The target is the minor capsid protein from Dysgonomonas, or possibly one domain of it.

Target sequence: MNLNYDIQKIEKALAEAIRIGNVTEKVFLGQRPNLKDTSMTDFTVVSVASQITDLSALGTCMCQIELFAKNLSNGEKNATKLSLLYSRLLTIFPIQNDIYLFDIHPTVIPLGDDNYGYNVIAILIQTHIKTL

Starting nanobody, numbered sequentially along the chain: QVQLVESGGGLVQAGDSLRLACAASGIINGIFAMGWFRQAPGKEREYIARIELIDGDTYYADSVKGRYTISRDNAKNTAYLQMNSLKPEDTANYYCAASLEVSDLGKDTEYDYWGQGTQVTVSS

A model of the two together, with the target as the first chain:
């Protein structure tokens, strides 16, 4: 098993870069956290969204970044904040370290209201994994 | 929910060692890191150390670097804090904490779950 193909390690590497880039104050791995406090700030969830494919010279997969912006006090989507978070996200890509190259797809996928006080957009991330 | 239970505190002499344990139970599969804080009477809660569970990476506050070691037993879902060369100024209530978020985790506001604390008293 190639240790570079570990889903949790891929997610950690991408999530750490997002946190360092200050896209949102809080970043979580894999799944939306079980939120109990509606006063929580905007946040990001990072996940591997596809199978990992070994192409011999490199591995490849798609990651997903979900940007959660807290709704306005009247319950409506904060479209201005979602645009700001997306703009911050664009500034940090491409992301590269010794193992991974992450590059952004220029497609914004509106996922809508999460029913816990946030509106969500998803961004797909082309991921290349060094086999050597 | 995550529940954290500390053990191993007590009264010791300066220069002694102690090993604290923090057992995690409940829905623990989302935990990114486990850490230790301490609070002496009349002082603010102080970050001590943490272990990140994916890679086992460890981090320490400067005040304890070289004297304390954090580790984890994955099979028991337990984090340990080995405290060596204890000094009277190490006297405090020691708290275990767990975080779901990816951050540098040096602040108590970055941790989502807390234990009740275990008292460590170091006499001269």

Nothing here was measured in the lab: all structures and effects on binding are computed predictions.

## Mutant 1

Glu52Ser + Ile54Asp + Leu100Val + Ser103Asp was predicted to destabilize the complex severely. In the starting nanobody's CDR2, Glu52 formed a salt bridge with target Lys12, and Ile54 rested against Gln8, Lys9 and Lys12 on a target helix. In CDR3, Leu100 touched target Phe28 and Ser103 grazed target Arg19. The mutant could not be placed reliably on the target, perhaps because it gave up both a charge pair and hydrophobic surface.

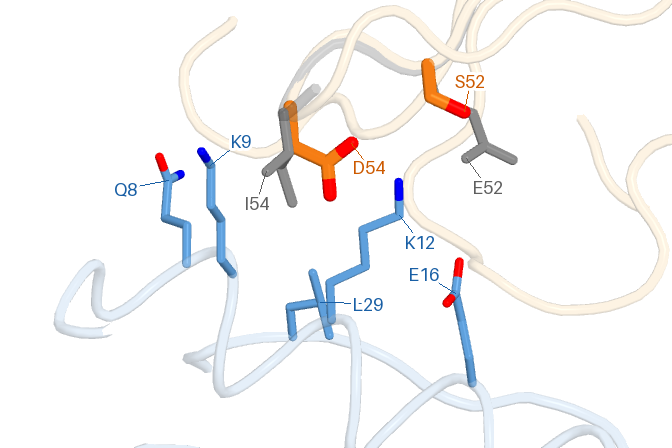
Ile54Asp and Glu52Ser laid onto the earlier pose near target Gln8, Lys9, Lys12 and Glu16, with old side chains gray, new ones orange and target residues blue. Dashes in these pictures mark polar contacts in a single prediction; a bond that most other predictions lack is treated as absent in the text.

## Mutant 2

With Asp55Gly + Leu100Ile, predicted affinity was far lower, and no convincing complex emerged. Glycine removed the CDR2 carboxylate that had paired with target Lys12, while isoleucine moved a branch closer to the backbone beside target Phe28. The lost charge is a plausible cause, though the two changes were not separated.

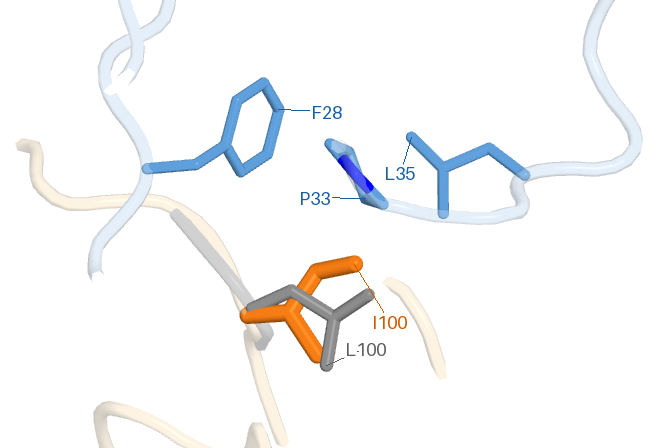
Leu100Ile beside target Phe28, Pro33 and Leu35.

## Mutant 3

Ile54Leu + Asp57Gln + Leu100Trp + Ser103Ala made a much poorer predicted binder. Asp57 in CDR2 was another salt-bridge partner of target Lys12, a role neutral glutamine cannot fill. Leucine also reshaped the contact with the helix, tryptophan added bulk by target Phe28, and alanine removed a hydroxyl near target Arg19. Without a dependable pose, their contributions remained unclear.

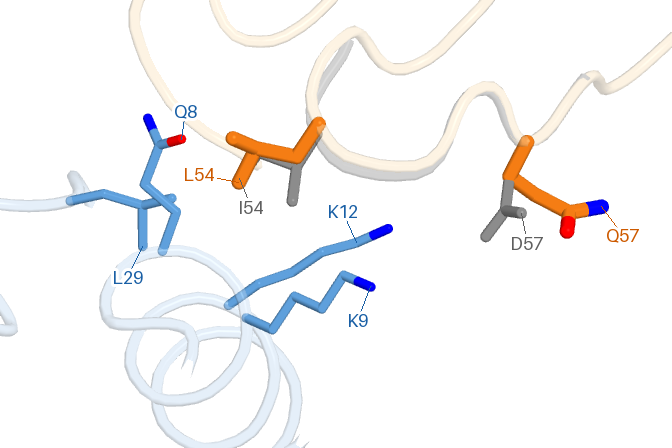
Ile54Leu and Asp57Gln laid onto the earlier pose, with target Gln8, Lys9 and Lys12.

## Mutant 4

Ile54Asn + Asp55Tyr was predicted to impair binding sharply, and its position on the target was uncertain. Long side chains like those of target Lys9 and Lys12 offer greasy stems as well as charged tips. Asparagine probably covered the stems less well than isoleucine, and tyrosine had no negative charge for the tip of Lys12.

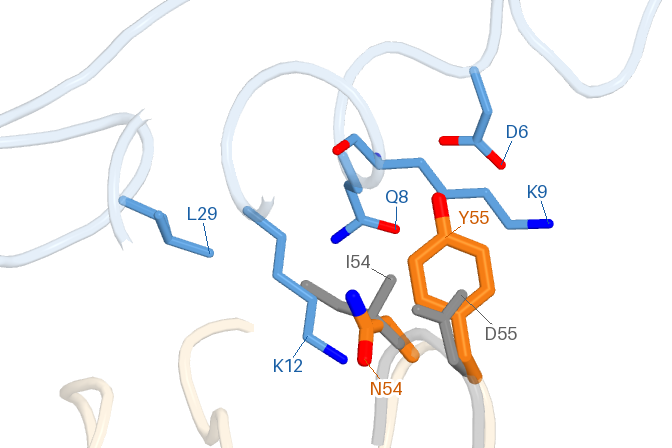
Ile54Asn and Asp55Tyr laid onto the earlier pose, near target Gln8, Lys9 and Lys12.

## Mutant 5

Leu100Arg + Ser103Gly was predicted to be beneficial. Arg100 kept leucine's contact with target Phe28 and added a hydrogen bond to the backbone of Asn34 in a target loop. Arginine may suit this spot because its stem can lie against a ring while its tip reaches polar groups farther away. Gly103, like the serine, only brushed target Arg19, though it could have helped by loosening CDR3. Both changes were kept, making this the current lead.

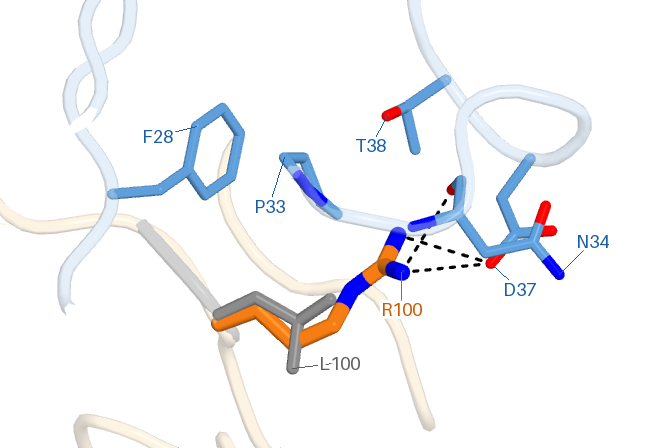
Leu100Arg with target Phe28, Pro33, Asn34 and Asp37.

## Mutant 6

Predicted affinity was higher with Phe32Tyr + Gly56Asp + Gly106Thr + Thr109Glu. In CDR1, Tyr32 lay against target Lys12 and Leu29 as phenylalanine had, and its hydroxyl added a hydrogen bond to target Glu16. Binder positions 56, 106 and 109 had no lasting target contact before or after, but may have affected loop shape or overall charge. The new bond therefore could not be given the credit. All four changes entered the current lead.

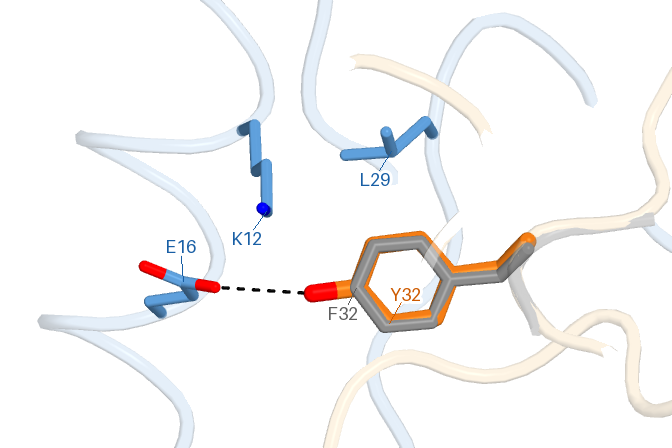
Phe32Tyr among target Lys12, Glu16 and Leu29.

## Mutant 7

Glu52Leu + Arg100Gln was a poorer predicted binder than the current lead. Leu52 escaped the like-charge approach to target Glu16, but lost the salt bridge with target Lys12 and hardly reached either residue. Binder Tyr32 also slipped off Lys12, and Ile54 off target Lys9. Since Gln100 still met target Phe28, the visible damage lay along the helix, suggesting that Glu52's attraction outweighed its repulsion.

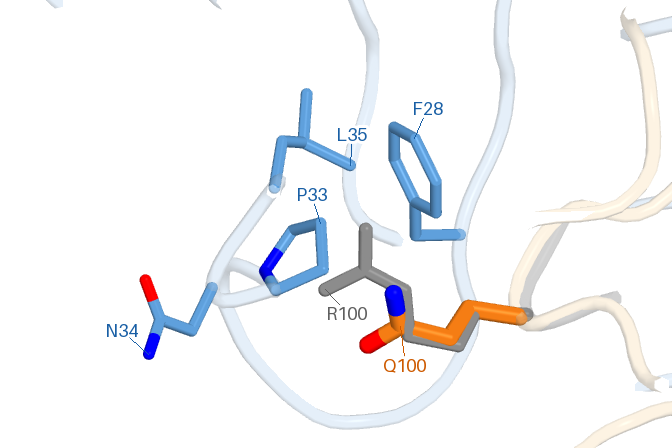
Arg100Gln next to target Phe28, Pro33 and Asn34.

## Mutant 8

Asp55Arg + Glu101Ile was predicted to be strongly deleterious, yielding no trustworthy pose. Arginine put a positive charge where aspartate had paired with target Lys12. In CDR3, Glu101 had bridged to Lys26 and leaned on Phe28, both on a target strand, and isoleucine could offer only nonpolar contact. Repulsion from Lys12 may have compounded the loss of these charge pairs.

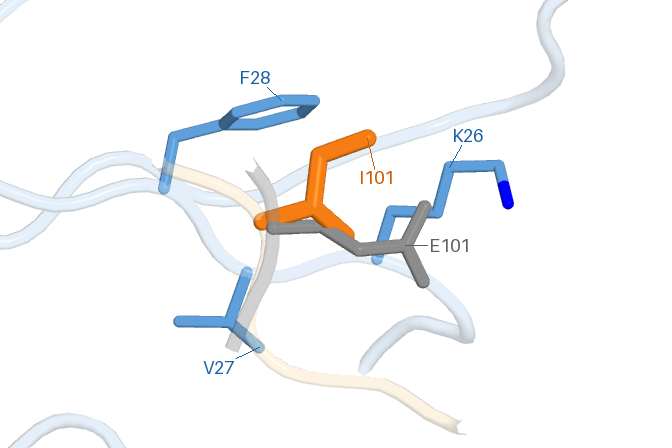
Glu101Ile beside target Lys26, Val27 and Phe28.

## Mutant 9

Val102Thr + Gly103Tyr was predicted to destabilize the complex greatly. Binder Val102 had nestled between helix and strand, touching target Ala15, Glu16, Val27 and Leu29 and hydrogen bonding backbone to backbone with Val27. Threonine has a similar shape but would bring a hydroxyl into this largely nonpolar niche, while tyrosine might crowd target Arg19. The modelled pose was too uncertain to show which mattered.

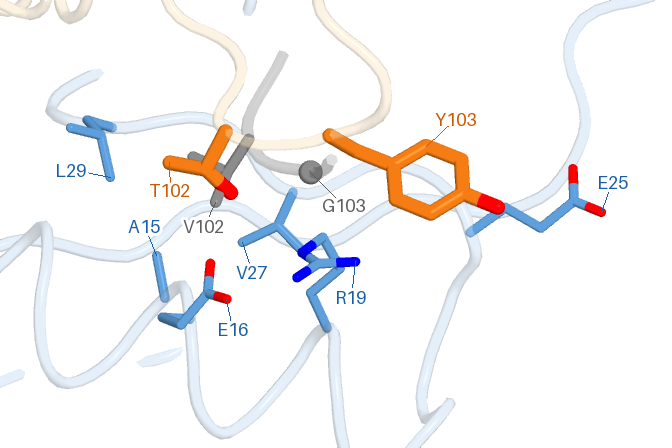
Val102Thr and Gly103Tyr near target Ala15, Glu16, Arg19, Val27 and Leu29.

## Mutant 10

Predicted affinity fell steeply with Ile54Asp + Asp55Tyr + Val102Glu + Gly103Asp, and no clear binding mode remained. The CDR2 changes removed hydrophobic contact with the helix and a salt bridge to target Lys12. Glu102 would push a charge into valine's niche, close to the like-charged target Glu16. Any attraction between Asp103 and target Arg19 was apparently insufficient to compensate.

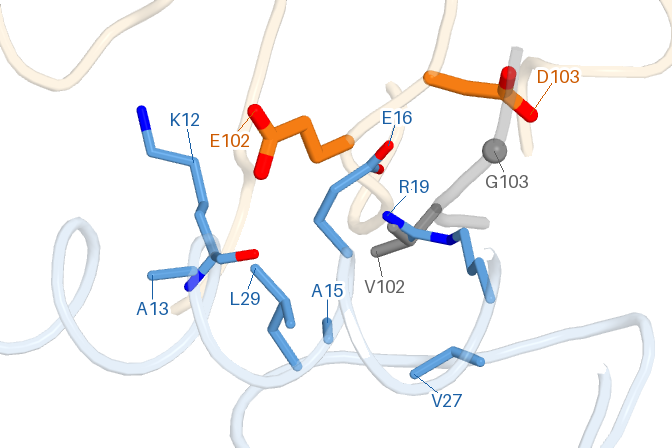
Val102Glu and Gly103Asp with target Ala15, Glu16, Arg19, Val27 and Leu29.

## Mutant 11

Tyr32Gly + Asp55Leu + Asp57Gly + Glu101Phe was a far poorer predicted binder. It stripped away the ring that lay on target Lys12 and Leu29, the aspartates that paired with Lys12, and the glutamate that paired with target Lys26. Phenylalanine might in principle stack on target Phe28, but no credible complex was found.

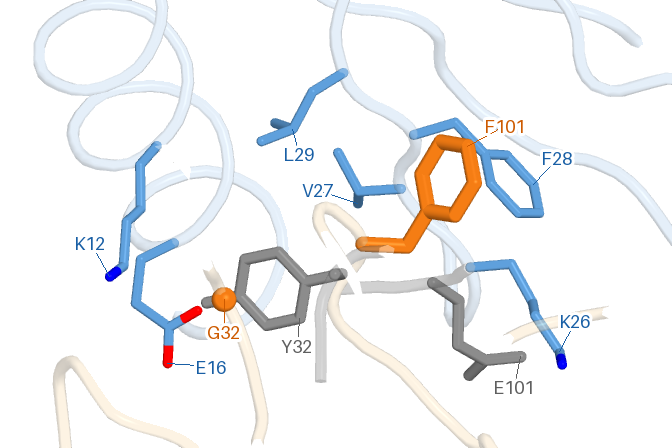
Glu101Phe and Tyr32Gly near target Lys12, Glu16, Lys26, Phe28 and Leu29.

## Mutant 12

Ile54Pro + Asp55Glu was predicted to be roughly neutral, although the nanobody shifted. Pro54 touched target Gln8 and Lys9 but no longer Lys12, while Glu55 preserved the salt bridge to Lys12. Binder Glu52 and Asp57 lost theirs. In exchange, the backbone of binder Leu53 hydrogen bonded to Lys12, and Arg100 gained a backbone-to-backbone bond with target Leu29 and contact with target Gln31. Gains and losses seemed to cancel, and the current lead stayed in place.

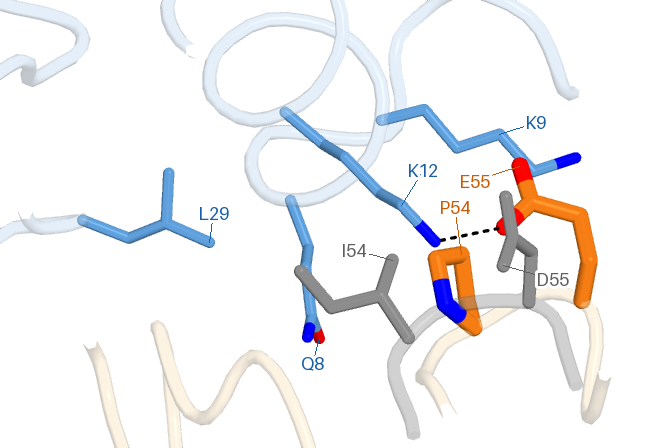
Ile54Pro and Asp55Glu alongside target Gln8, Lys9 and Lys12.

## Mutant 13

Tyr32Phe + Asp108Glu left predicted affinity essentially unchanged. Phe32 still rested on target Lys12 and Leu29 but could not hydrogen bond to target Glu16. Position 108 in CDR3 stayed clear of the target with either acid. This suggested that the ring mattered more than its hydroxyl, and that the bond alone was unlikely to explain the gain in mutant 6. Neither change was retained.

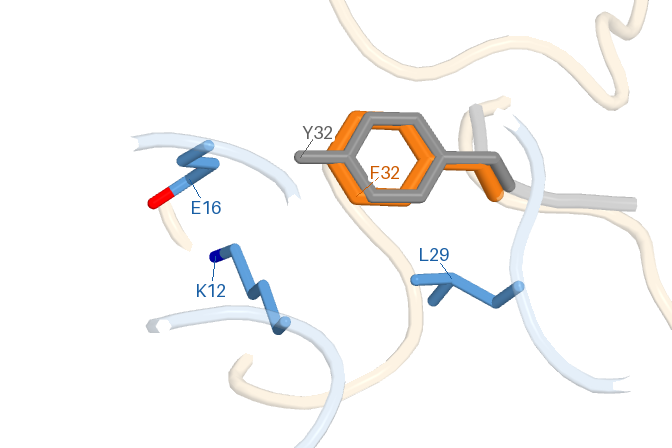
Tyr32Phe with target Lys12, Glu16 and Leu29.

## Mutant 14

Tyr32Arg + Glu52Asp was predicted to impair binding badly, leaving no reliable pose. Arginine could conceivably pair with target Glu16, but it replaced an aromatic ring with a positive charge beside target Lys12. Aspartate kept the charge at binder position 52 with a shorter reach, possibly too short for the original salt bridge.

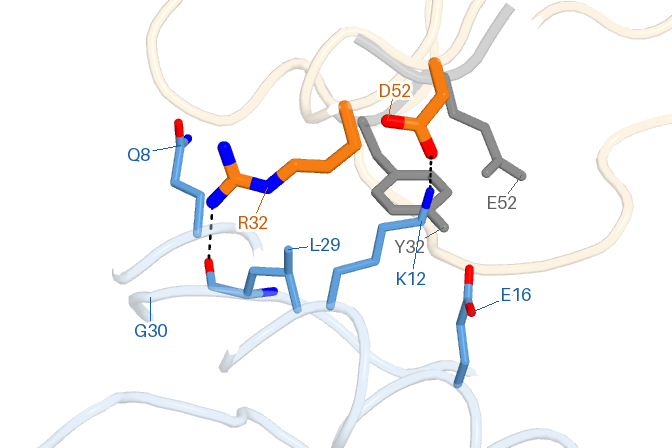
Tyr32Arg and Glu52Asp around target Lys12, Glu16 and Leu29.

## Mutant 15

Glu101Asp + Val102Ile was predicted to be highly deleterious. Both changes were chemically conservative, yet the nanobody found no well-defined position. Aspartate may have fallen short of target Lys26 and Phe28, or isoleucine may have overfilled the niche by target Ala15 and disturbed the backbone bond to target Val27. This stretch of CDR3 appeared sensitive to size as well as chemistry.

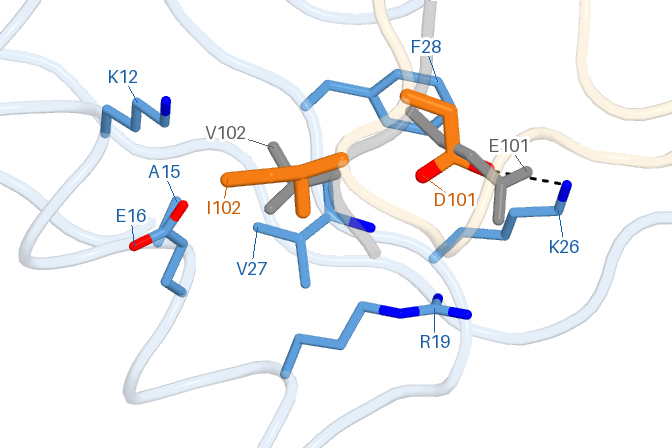
Val102Ile and Glu101Asp near target Ala15, Glu16, Lys26, Val27 and Phe28.

## Mutant 16

Gly30Tyr + Ile31Gly was predicted to stabilize the complex. Neither CDR1 position had held a steady contact, but Tyr30 now lay across target Leu29, Gly30 and Gln31, where the strand becomes a loop. Binder Gly31 remained out of contact and may have let the ring settle.

Elsewhere, Arg100 hydrogen bonded to the backbone of target Gln31 and touched target Pro33, and Val102 reached target Phe28. Tyr32 lost contact with target Leu29, and Glu101 its salt bridge to target Lys26. The broader coverage seemingly outweighed those losses, and this mutant became the current lead.

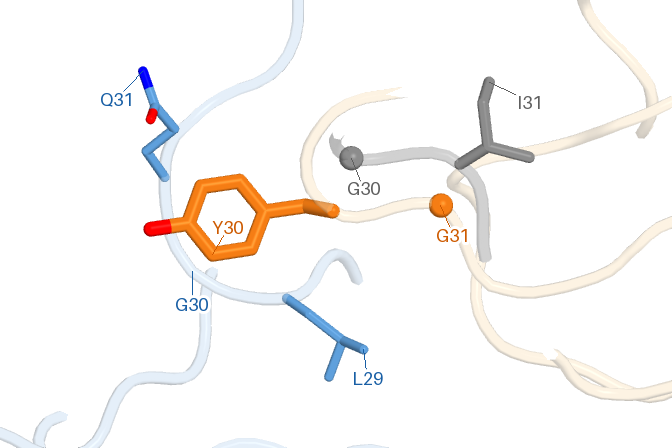
Gly30Tyr and Ile31Gly beside target Leu29, Gly30 and Gln31.

## Mutant 17

With Tyr32His + Asp55Trp, predicted affinity dropped far below that of the current lead. Tyr32 had lain against target Lys12 and Glu16, hydrogen bonding to the latter, and histidine offered a smaller, more polar ring. Tryptophan replaced Asp55's salt bridge to Lys12 with uncharged bulk. Either could explain why no dependable pose appeared.

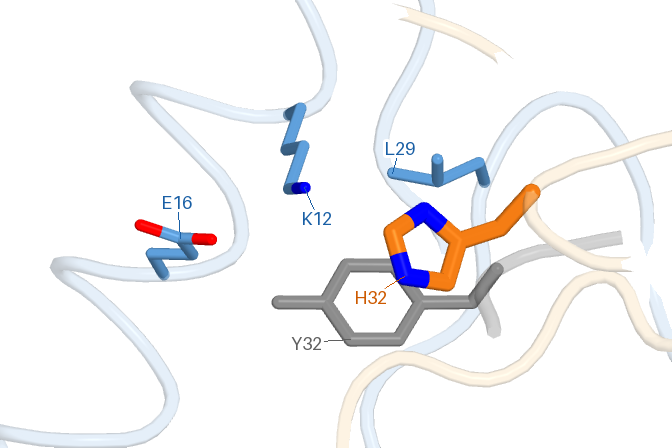
Tyr32His near target Lys12, Glu16 and Leu29.

## Mutant 18

Tyr30Ile + Tyr32Lys + Ile54Val + Arg100Asn gave a much poorer predicted binder with an unresolved pose. Both CDR1 tyrosines were gone, and Lys32 brought a like charge toward target Lys12. Valine offered less surface to the helix, and asparagine was probably too short to reproduce arginine's contacts with target Gln31 and Pro33.

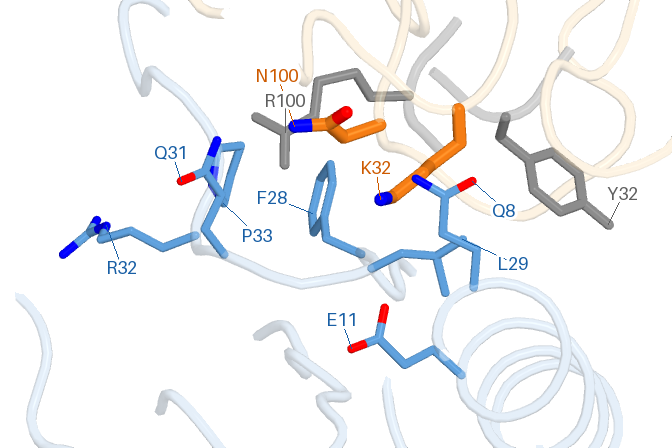
Arg100Asn and Tyr32Lys with target Phe28, Leu29, Gln31 and Pro33.

## The final design

Mutant 16 was the best overall, a far better predicted binder than the start, with a confidently modelled interface. It carried Gly30Tyr + Ile31Gly + Phe32Tyr + Gly56Asp + Leu100Arg + Ser103Gly + Gly106Thr + Thr109Glu.

Final sequence: QVQLVESGGGLVQAGDSLRLACAASGIINYGYAMGWFRQAPGKEREYIARIELIDDDTYYADSVKGRYTISRDNAKNTAYLQMNSLKPEDTANYYCAASREVGDLTKDEEYDYWGQGTQVTVSS

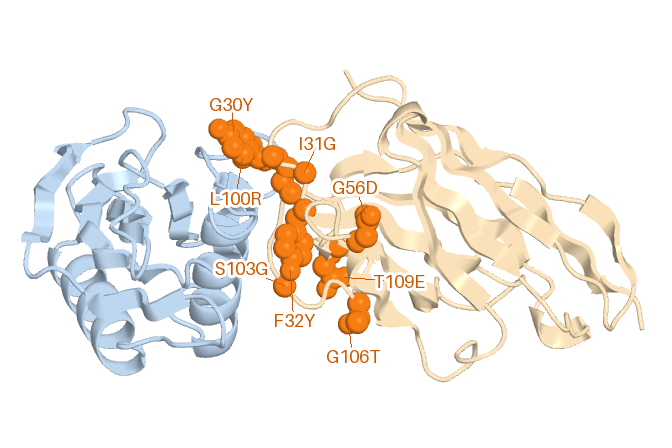
The whole final complex, with the target pale blue, the binder pale orange and side chains that differ from the start as orange spheres.

## What this target wants

Because changes always came in groups, preferences at single positions are inferences. Around target Lys12, the predictions favored acids at binder positions 52, 55 and 57 and a phenylalanine or tyrosine ring at 32. Every mutant that gave up the negative charge at 55 fared much worse. Isoleucine at 54 covered the neighboring helix, with proline tolerated in a shifted pose alongside Glu55.

Along the target strand, the predictions favored the compact, nonpolar Val102, with its backbone bonded to target Val27. They also favored keeping Glu101 against target Lys26 and Phe28, although its salt bridge proved dispensable. At the adjoining target loop, the best design used a broad ring at binder position 30 and a long hydrogen-bond donor, arginine, at 100, accompanied by glycines at 31 and 103. Binder Asn29 also hydrogen bonded to target Gln31, while Asp112 sat near the like-charged target Asp37, an untested possible weakness.

The predictions argued against positive charges near target Lys12, stripping the acids from CDR2, losing the six-membered ring at binder position 32, and altering the size or polarity of positions 101 and 102.